The target is a DUF3630 domain-containing protein from Idiomarinaceae.

Target sequence: MADTTIVLNHLPNDEAELDDWASEIVNAIGASVRETEVAADQYCWRLSINHQHWLLNYSAICESAWLQPLESSPAEVVEKLRCKGYLG

Starting minibinder: SRHMLFRILATLKWSKRQAEENPAFNKFFNDQMAPKLIELMGDFITEKQRQELLDLSDEISAAFADPGKAEEGQKLTRQLIQAMIDILERQ

In silico complex, binder last:
């Protein structure tokens, strides 16, 4: 399976702008935030996008941000539900 | 400084947990986080140690480039993280 990690080139300007930065990304991709976690300079938002779970991550020390899926291939599950009429 | 050393070490321990719990993190760590962390470690490690870490990172990259060696790449990444932790804890 191909690597689906998405490296982001738009970073928060500082820690005070983290929530606004995360909101911008979340809104841009149409996601809902389900929970947040902070540990060791790593900020993590668990997101729901089209009923799939993703992580939005920001590492302050590494000056890096990325989106990462938590579940394998969602297309097969979606197609199975569609074939049985649960999605319309 | 001691503050930076603590931050690097805490990040590595966090990364160790991520690498164990999420296989996709391993490639990302080696590609994106390891170069920055090794650079920051430069004030705390010898040139020989730095080169050994970079050599292991190159080996990890080679493993992930081979579709049949993804699990090897993941295992080597966890070894890299642990080696970095071990070096810094001896400071």
């Amino acid at each position: 399976m191909a690597d689906t990690t998405i490296v982001l080139n738009h970073l928060p300007n500082d820690e005070a702008e983290l929530d606004d930065w995360a909101s911008e990304i979340v809104n841009a991709i149409g996601a809902s935030v389900r929970e947040t976690e902070v540990a060791a300079d790593q900020y993590c938002w668990r997101l729901s996008i089209n009923h799939q779970h993703w992580l939005l991550n920001y590492s302050a020390i590494c000056e890096s941000a990325w989106l990462q899926p938590l579940e394998s291939s969602p297309a097969e599950v979606v197609e199975k539900l569609r074939c049985k009429g649960y999605l319309g | 400084s001691r503050h930076m050393l603590f931050r690097i070490l805490a990040t590595l321990k966090w990364s160790k947990r991520q690498a164990e719990e999420n296989p996709a993190f391993n490639k990302f760590f080696n590609d994106q986080m390891a170069p920055k962390l090794i650079e920051l470690m430069g004030d705390f490690i010898t040139e020989k140690q730095r080169q050994e870490l970079l050599d292991l990172s190159d080996e990890i990259s080679a493993a992930f480039a081979d579709p049949g060696k993804a699990e090897e790449g993941q295992k080597l990444t966890r070894q890299l993280i642990q080696a970095m932790i071990d070096i810094l804890e001896r400071q």

All structures and changes in binding described here are computed, and none has been measured.

The first variant carries W14S+A24Y in the binder, and its predicted affinity is lower than that of the starting design, which remains the reference. In helix 1, W14 rests on target Q42 and W66; in helix 2, A24 only grazes target T5 and Q68. The variant cannot be placed reliably on the target, so its contacts are unknown. Either the lost indole or the added bulk could be responsible.

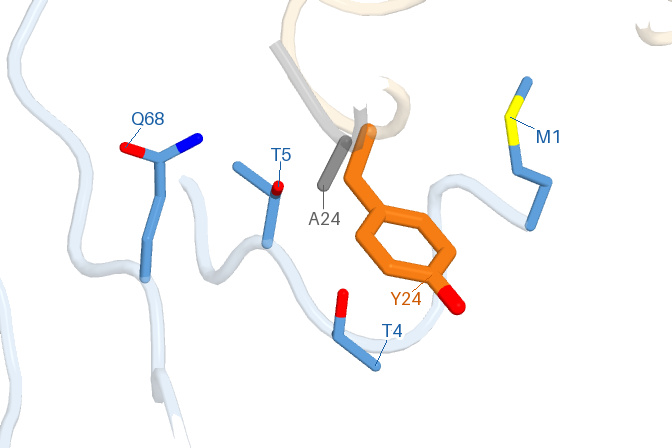
A24Y near target M1, T4, T5 and Q68, with the old side chain gray, the new one orange and the target's residues blue. Dashes in these pictures mark polar contacts in a single prediction; a bond that most other predictions lack is treated as absent in the text.

With Q32H in helix 2, predicted affinity rises. Both glutamine and histidine lie against target V7, and binder A10 loses its packing with target A40. The flat imidazole may cover the valine better than a flexible amide, though the contacts alone do not explain the gain. This variant becomes the reference.

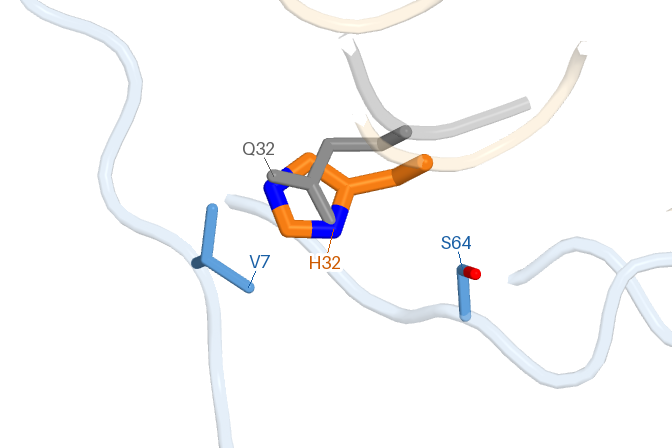
Q32H beside target V7 and S64.

K48E, in helix 3, leaves predicted binding about the same. Neither residue makes a lasting contact with the target, which probably explains why reversing the charge matters so little. The reference keeps K48.

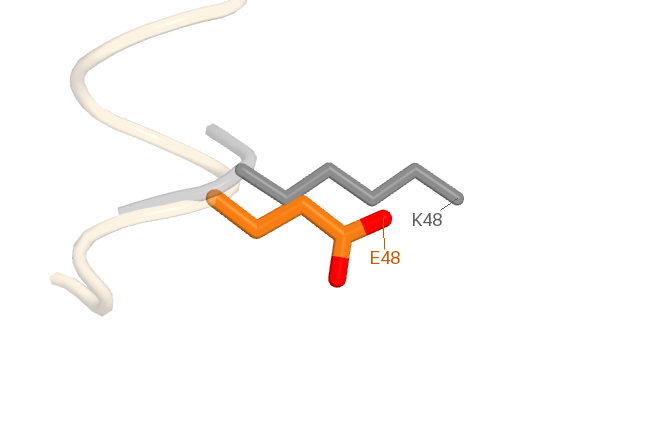
K48E, with no target residue close enough to be drawn.

The variant L12A+A24G is predicted to bind better. Position 12, in helix 1, has no stable target contact with either side chain. At position 24, the alanine's faint touch gives way to a hydrogen bond between the glycine backbone and target T5, while binder N22 loses its hydrogen bond to target Q68. Removing the methyl may let the backbone approach more closely, but the two replacements are not tested separately. Both enter the reference.

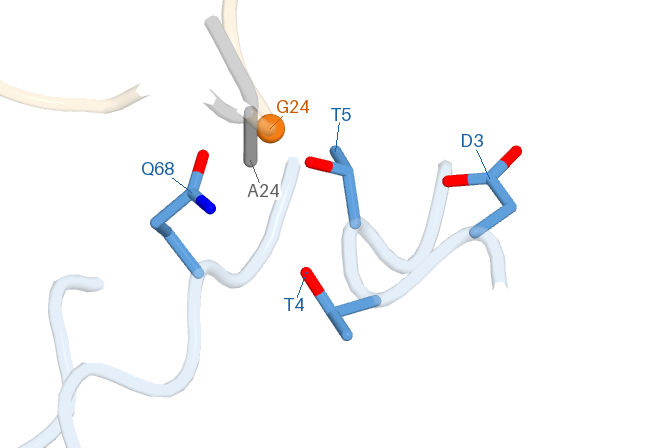
A24G with target D3, T4, T5 and Q68.

For I8K, in helix 1, predicted affinity falls sharply. Isoleucine and lysine each only brush target I61, so the contacts offer little explanation. A charge may be poorly tolerated near this nonpolar residue, or the isoleucine may support the binder's own fold. I8 stays.

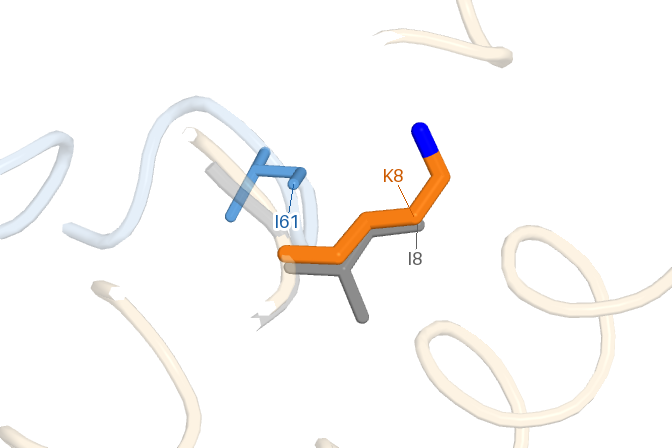
I8K next to target I61.

W14N is strongly disfavored by the calculation. The asparagine still lies against target Q42 and adds a hydrogen bond to it, but does not reach target W66. Binder L37 also picks up target I61. These gains apparently cannot replace the broad indole surface spanning Q42 and W66, a reading consistent with the earlier serine variant. W14 is retained.

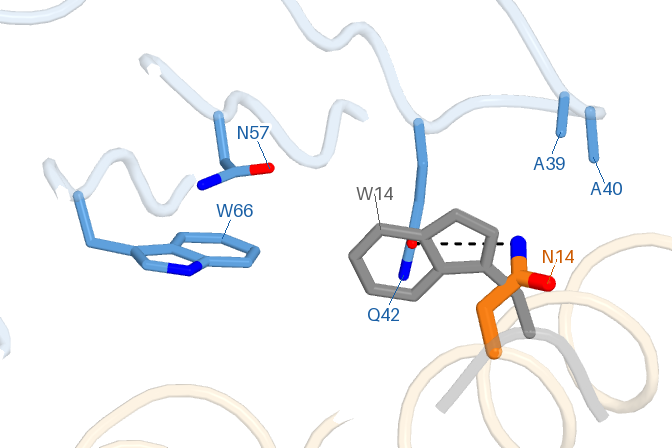
W14N among target A39, A40, Q42, N57 and W66.

N22L, in the loop between helices 1 and 2, is predicted to boost binding. The asparagine, no longer bonded to target Q68, only skims target L70. Leucine settles against Q68, and binder K27 gains contact with target D3. A nonpolar side chain plausibly suits this spot better than an amide without a target partner. The reference now includes L22.

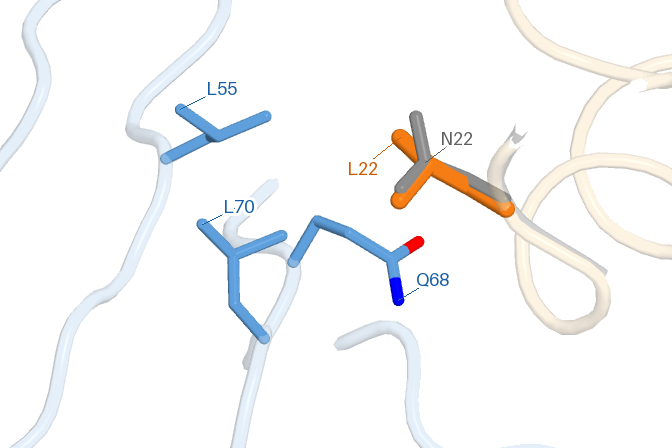
N22L near target L55, Q68 and L70.

Predicted affinity is far lower with F28D, in helix 2. The phenylalanine covers target T5, V7 and W66. Aspartate touches and hydrogen-bonds to T5 and W66 but gives up V7. The surroundings shift too: binder H32 gains target S64 and W66, and W14 gains target C44, but binder W14 and F25 both lose W66, and the bond from G24 to T5 disappears. A charge in this largely nonpolar cluster seems to disrupt it, and the replacement is dropped.

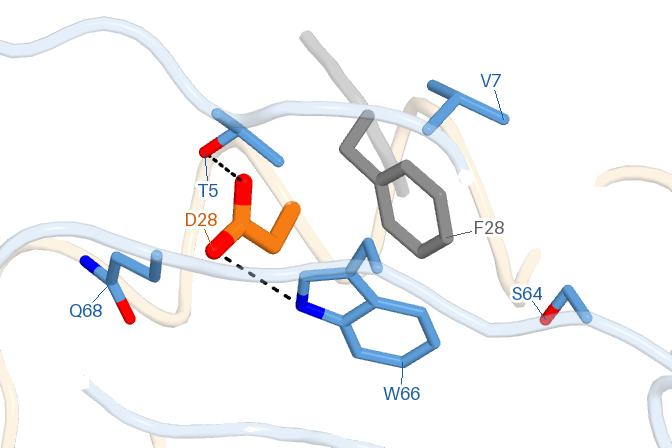
F28D with target T5, V7, S64, W66 and Q68.

The helix 2 pair M33A+L40M is predicted to bind much worse. M33 reaches target C62 and W66, whereas alanine keeps only C62. Position 40 contacts target I61 as either leucine or methionine. New packing by binder W14 on target A39 and A40, and by F28 on target S64, does not compensate. A gap beside W66 is a likely cost, although L40M may contribute. Neither is kept.

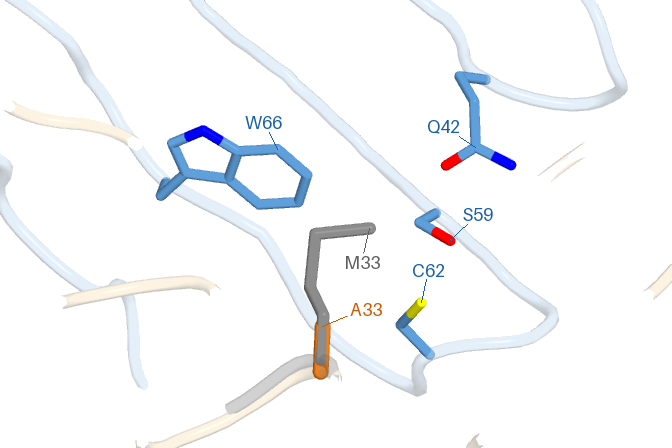
M33A near target Q42, S59, C62 and W66.

With A10V+L40F, predicted affinity falls. Valine in helix 1, like alanine, hardly meets target A40, and phenylalanine takes over the leucine's contact with target I61. Binder T11 gains a hydrogen bond to target Q42. The larger side chains find no new partners, but the contacts do not show which causes the decline. The reference is unchanged.

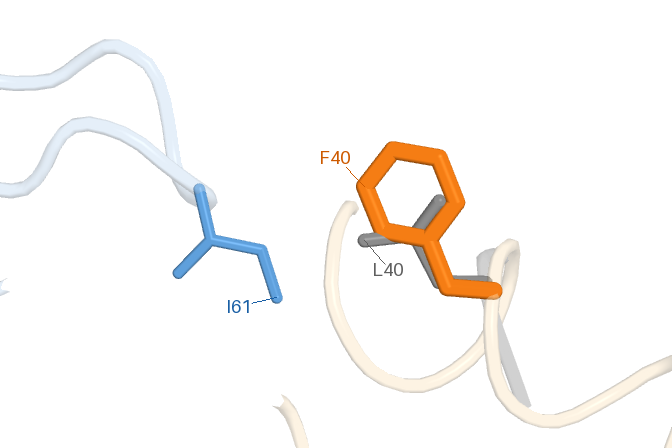
L40F against target I61.

K27E, in helix 2, makes little difference to predicted affinity. The lysine lies against target D3, while glutamate has no persistent contact. Although lysine is the natural charge partner for aspartate, this contact near the target's N-terminus seems to be worth little. K27 remains.

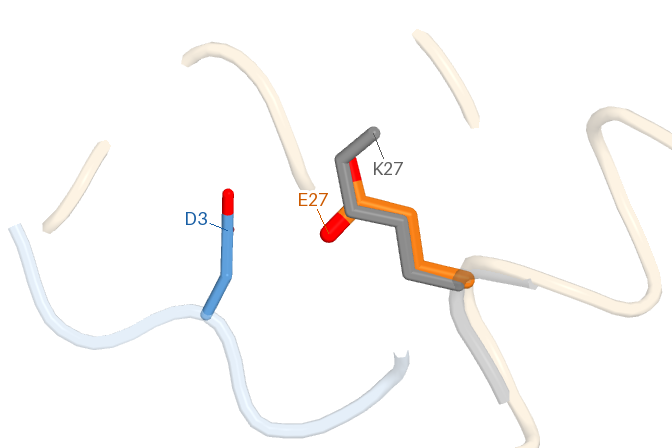
K27E beside target D3.

R7S, in helix 1, is predicted to diminish binding. Arginine forms a salt bridge with target D41, whereas the short, neutral serine only grazes D41 and target I61. Binder T11 gains a hydrogen bond to target Q42, and K27 loses target D3. The missing charge pair is the probable cause, and the reference keeps R7.

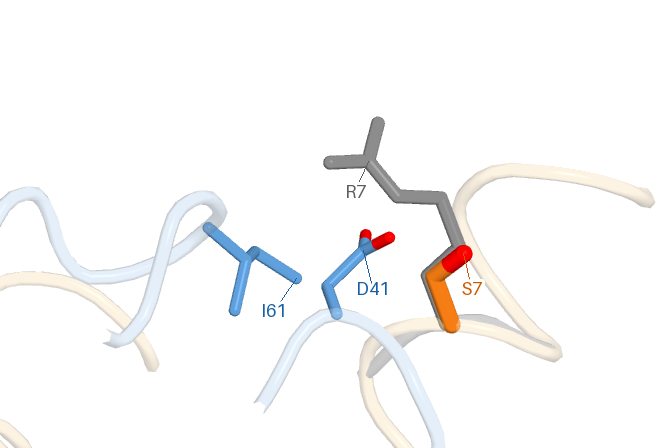
R7S near target D41 and I61.

Predicted binding is essentially unchanged by L22I. Both isomers rest on target Q68, suggesting that this loop position responds more to nonpolar bulk than to where the side chain branches. Leucine stays in the reference.

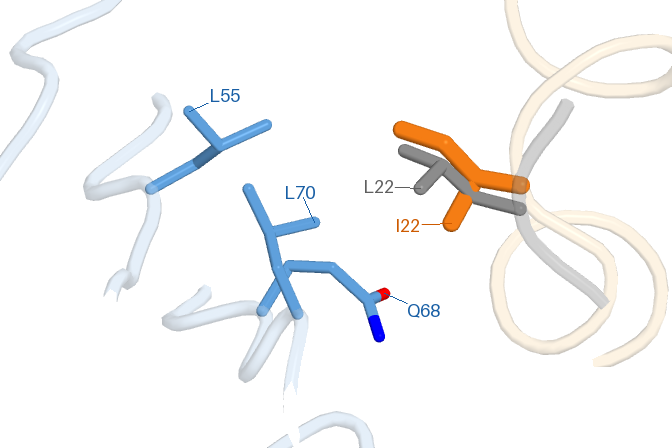
L22I with target L55, Q68 and L70.

The variant R7Y has a much lower predicted affinity. Tyrosine, like serine, gives up the salt bridge and makes only glancing contact with target D41 and I61; binder T11 again bonds to target Q42. Since both a small and a large neutral residue fall short, the arginine's charge and reach appear to matter. The contacts do not explain why tyrosine costs more. It is discarded.

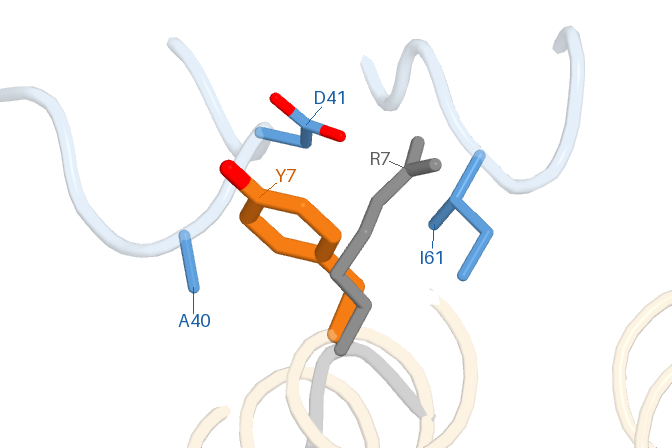
R7Y near target A40, D41 and I61.

A10E+F25Y is roughly neutral in the calculation. Position 10 still only brushes target A40, and position 25, in helix 2, keeps an aromatic ring against target W66. Binder M33 gains target S59, while K27 loses target D3. Both replacements may be tolerated because they preserve the main contacts, though opposing effects could also cancel. Neither is carried forward.

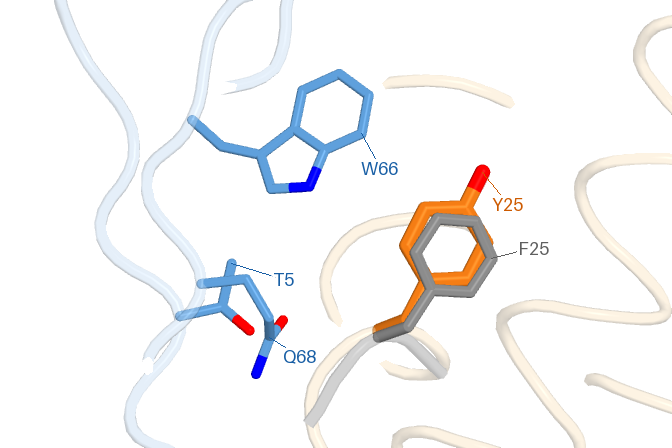
F25Y with target T5, W66 and Q68.

For F25W, predicted affinity is higher. The tryptophan keeps the contact with target W66, and several neighbors gain: binder W14 reaches target A39, L22 lies against target L70, and G24 forms a backbone-to-backbone hydrogen bond with target T4. The larger ring system may fill the space beside W66 better and seat the nearby loop more snugly. This variant is the new reference.

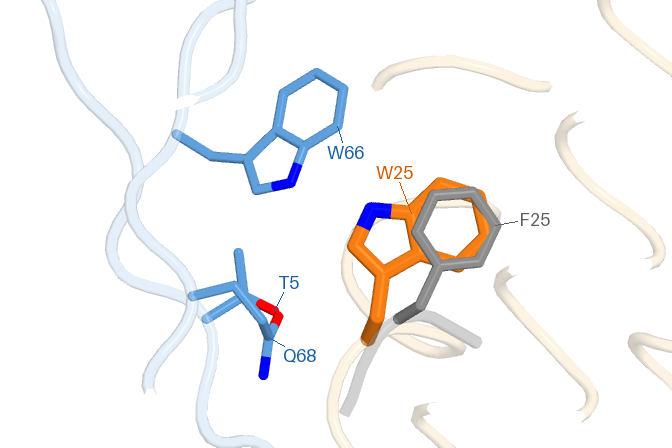
F25W with target T5, W66 and Q68.

M33L is predicted to bind worse. Leucine retains the methionine's contacts with target C62 and W66, but binder W14 loses target A39, L22 loses target L70, and the backbone bond from G24 to target T4 is gone. A long, unbranched side chain may fit best here, which would also agree with the earlier alanine variant. M33 is kept.

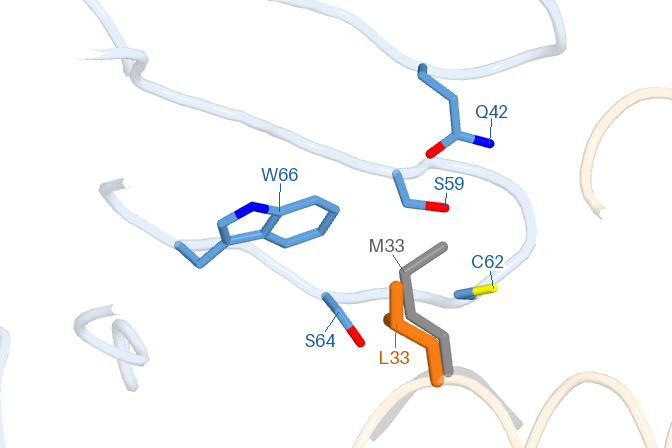
M33L among target Q42, S59, C62, S64 and W66.

N30H, in helix 2, is disfavored by the calculation. Neither side chain holds a target contact, yet binder G24 loses its hydrogen bonds to target T4 and T5, and L22 moves from target L70 to Q68. A new backbone hydrogen bond involving binder H32 and target S64 does not make up for this. The effect is presumably indirect, perhaps through a shift of helix 2. N30 stays.

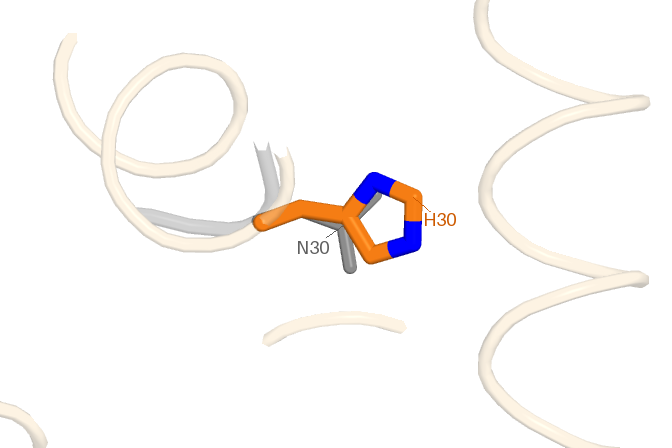
N30H, which has no target residue near enough to be drawn.

The best design is the reference established by F25W. It carries L12A+N22L+A24G+F25W+Q32H and is predicted to bind far better than the start, with a confidently modelled interface.

Final sequence: SRHMLFRILATAKWSKRQAEELPGWNKFFNDHMAPKLIELMGDFITEKQRQELLDLSDEISAAFADPGKAEEGQKLTRQLIQAMIDILERQ

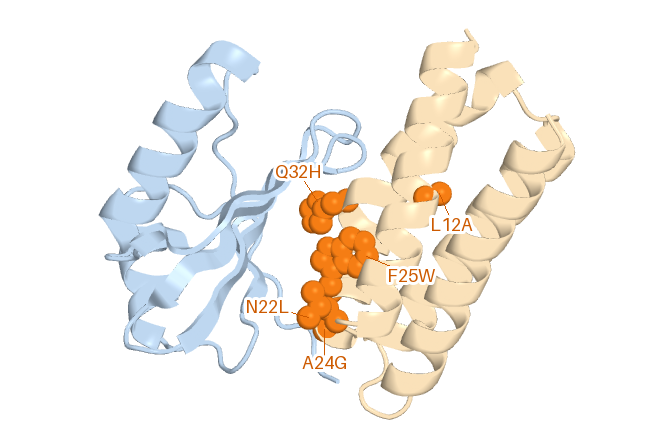
The final complex, with the target pale blue, the binder pale orange and the side chains that differ from the start as orange spheres.

The predictions favor a binder that surrounds target W66 with large, mostly nonpolar side chains. Binder W14 extends from there to target A39, A40 and Q42, and F28 to target T5 and V7. Tryptophan is preferred at position 25, and methionine at 33, where it also meets target C62. Alongside, histidine at 32 suits target V7, while binder L37 covers target C62 and L40 covers target I61.

Around this core, the calculation favors arginine at position 7 to pair with target D41, and leucine or isoleucine at 22, near target Q68 and L70. Glycine at 24, introduced together with A12, places its backbone against target T4 and T5. The final model also has binder T11 bonded to the backbone of target A40, K36 paired with target E63 and Q74 bonded to the backbone of target M1, though these positions are untested.

The predictions argue against small polar or charged residues at 14 and 28, even when they add hydrogen bonds, and against serine or tyrosine at 7 and leucine at 33. Charge reversal is tolerated at 27 and 48, but little direct contact is no guarantee of tolerance: lysine at 8 and histidine at 30 both lower predicted affinity.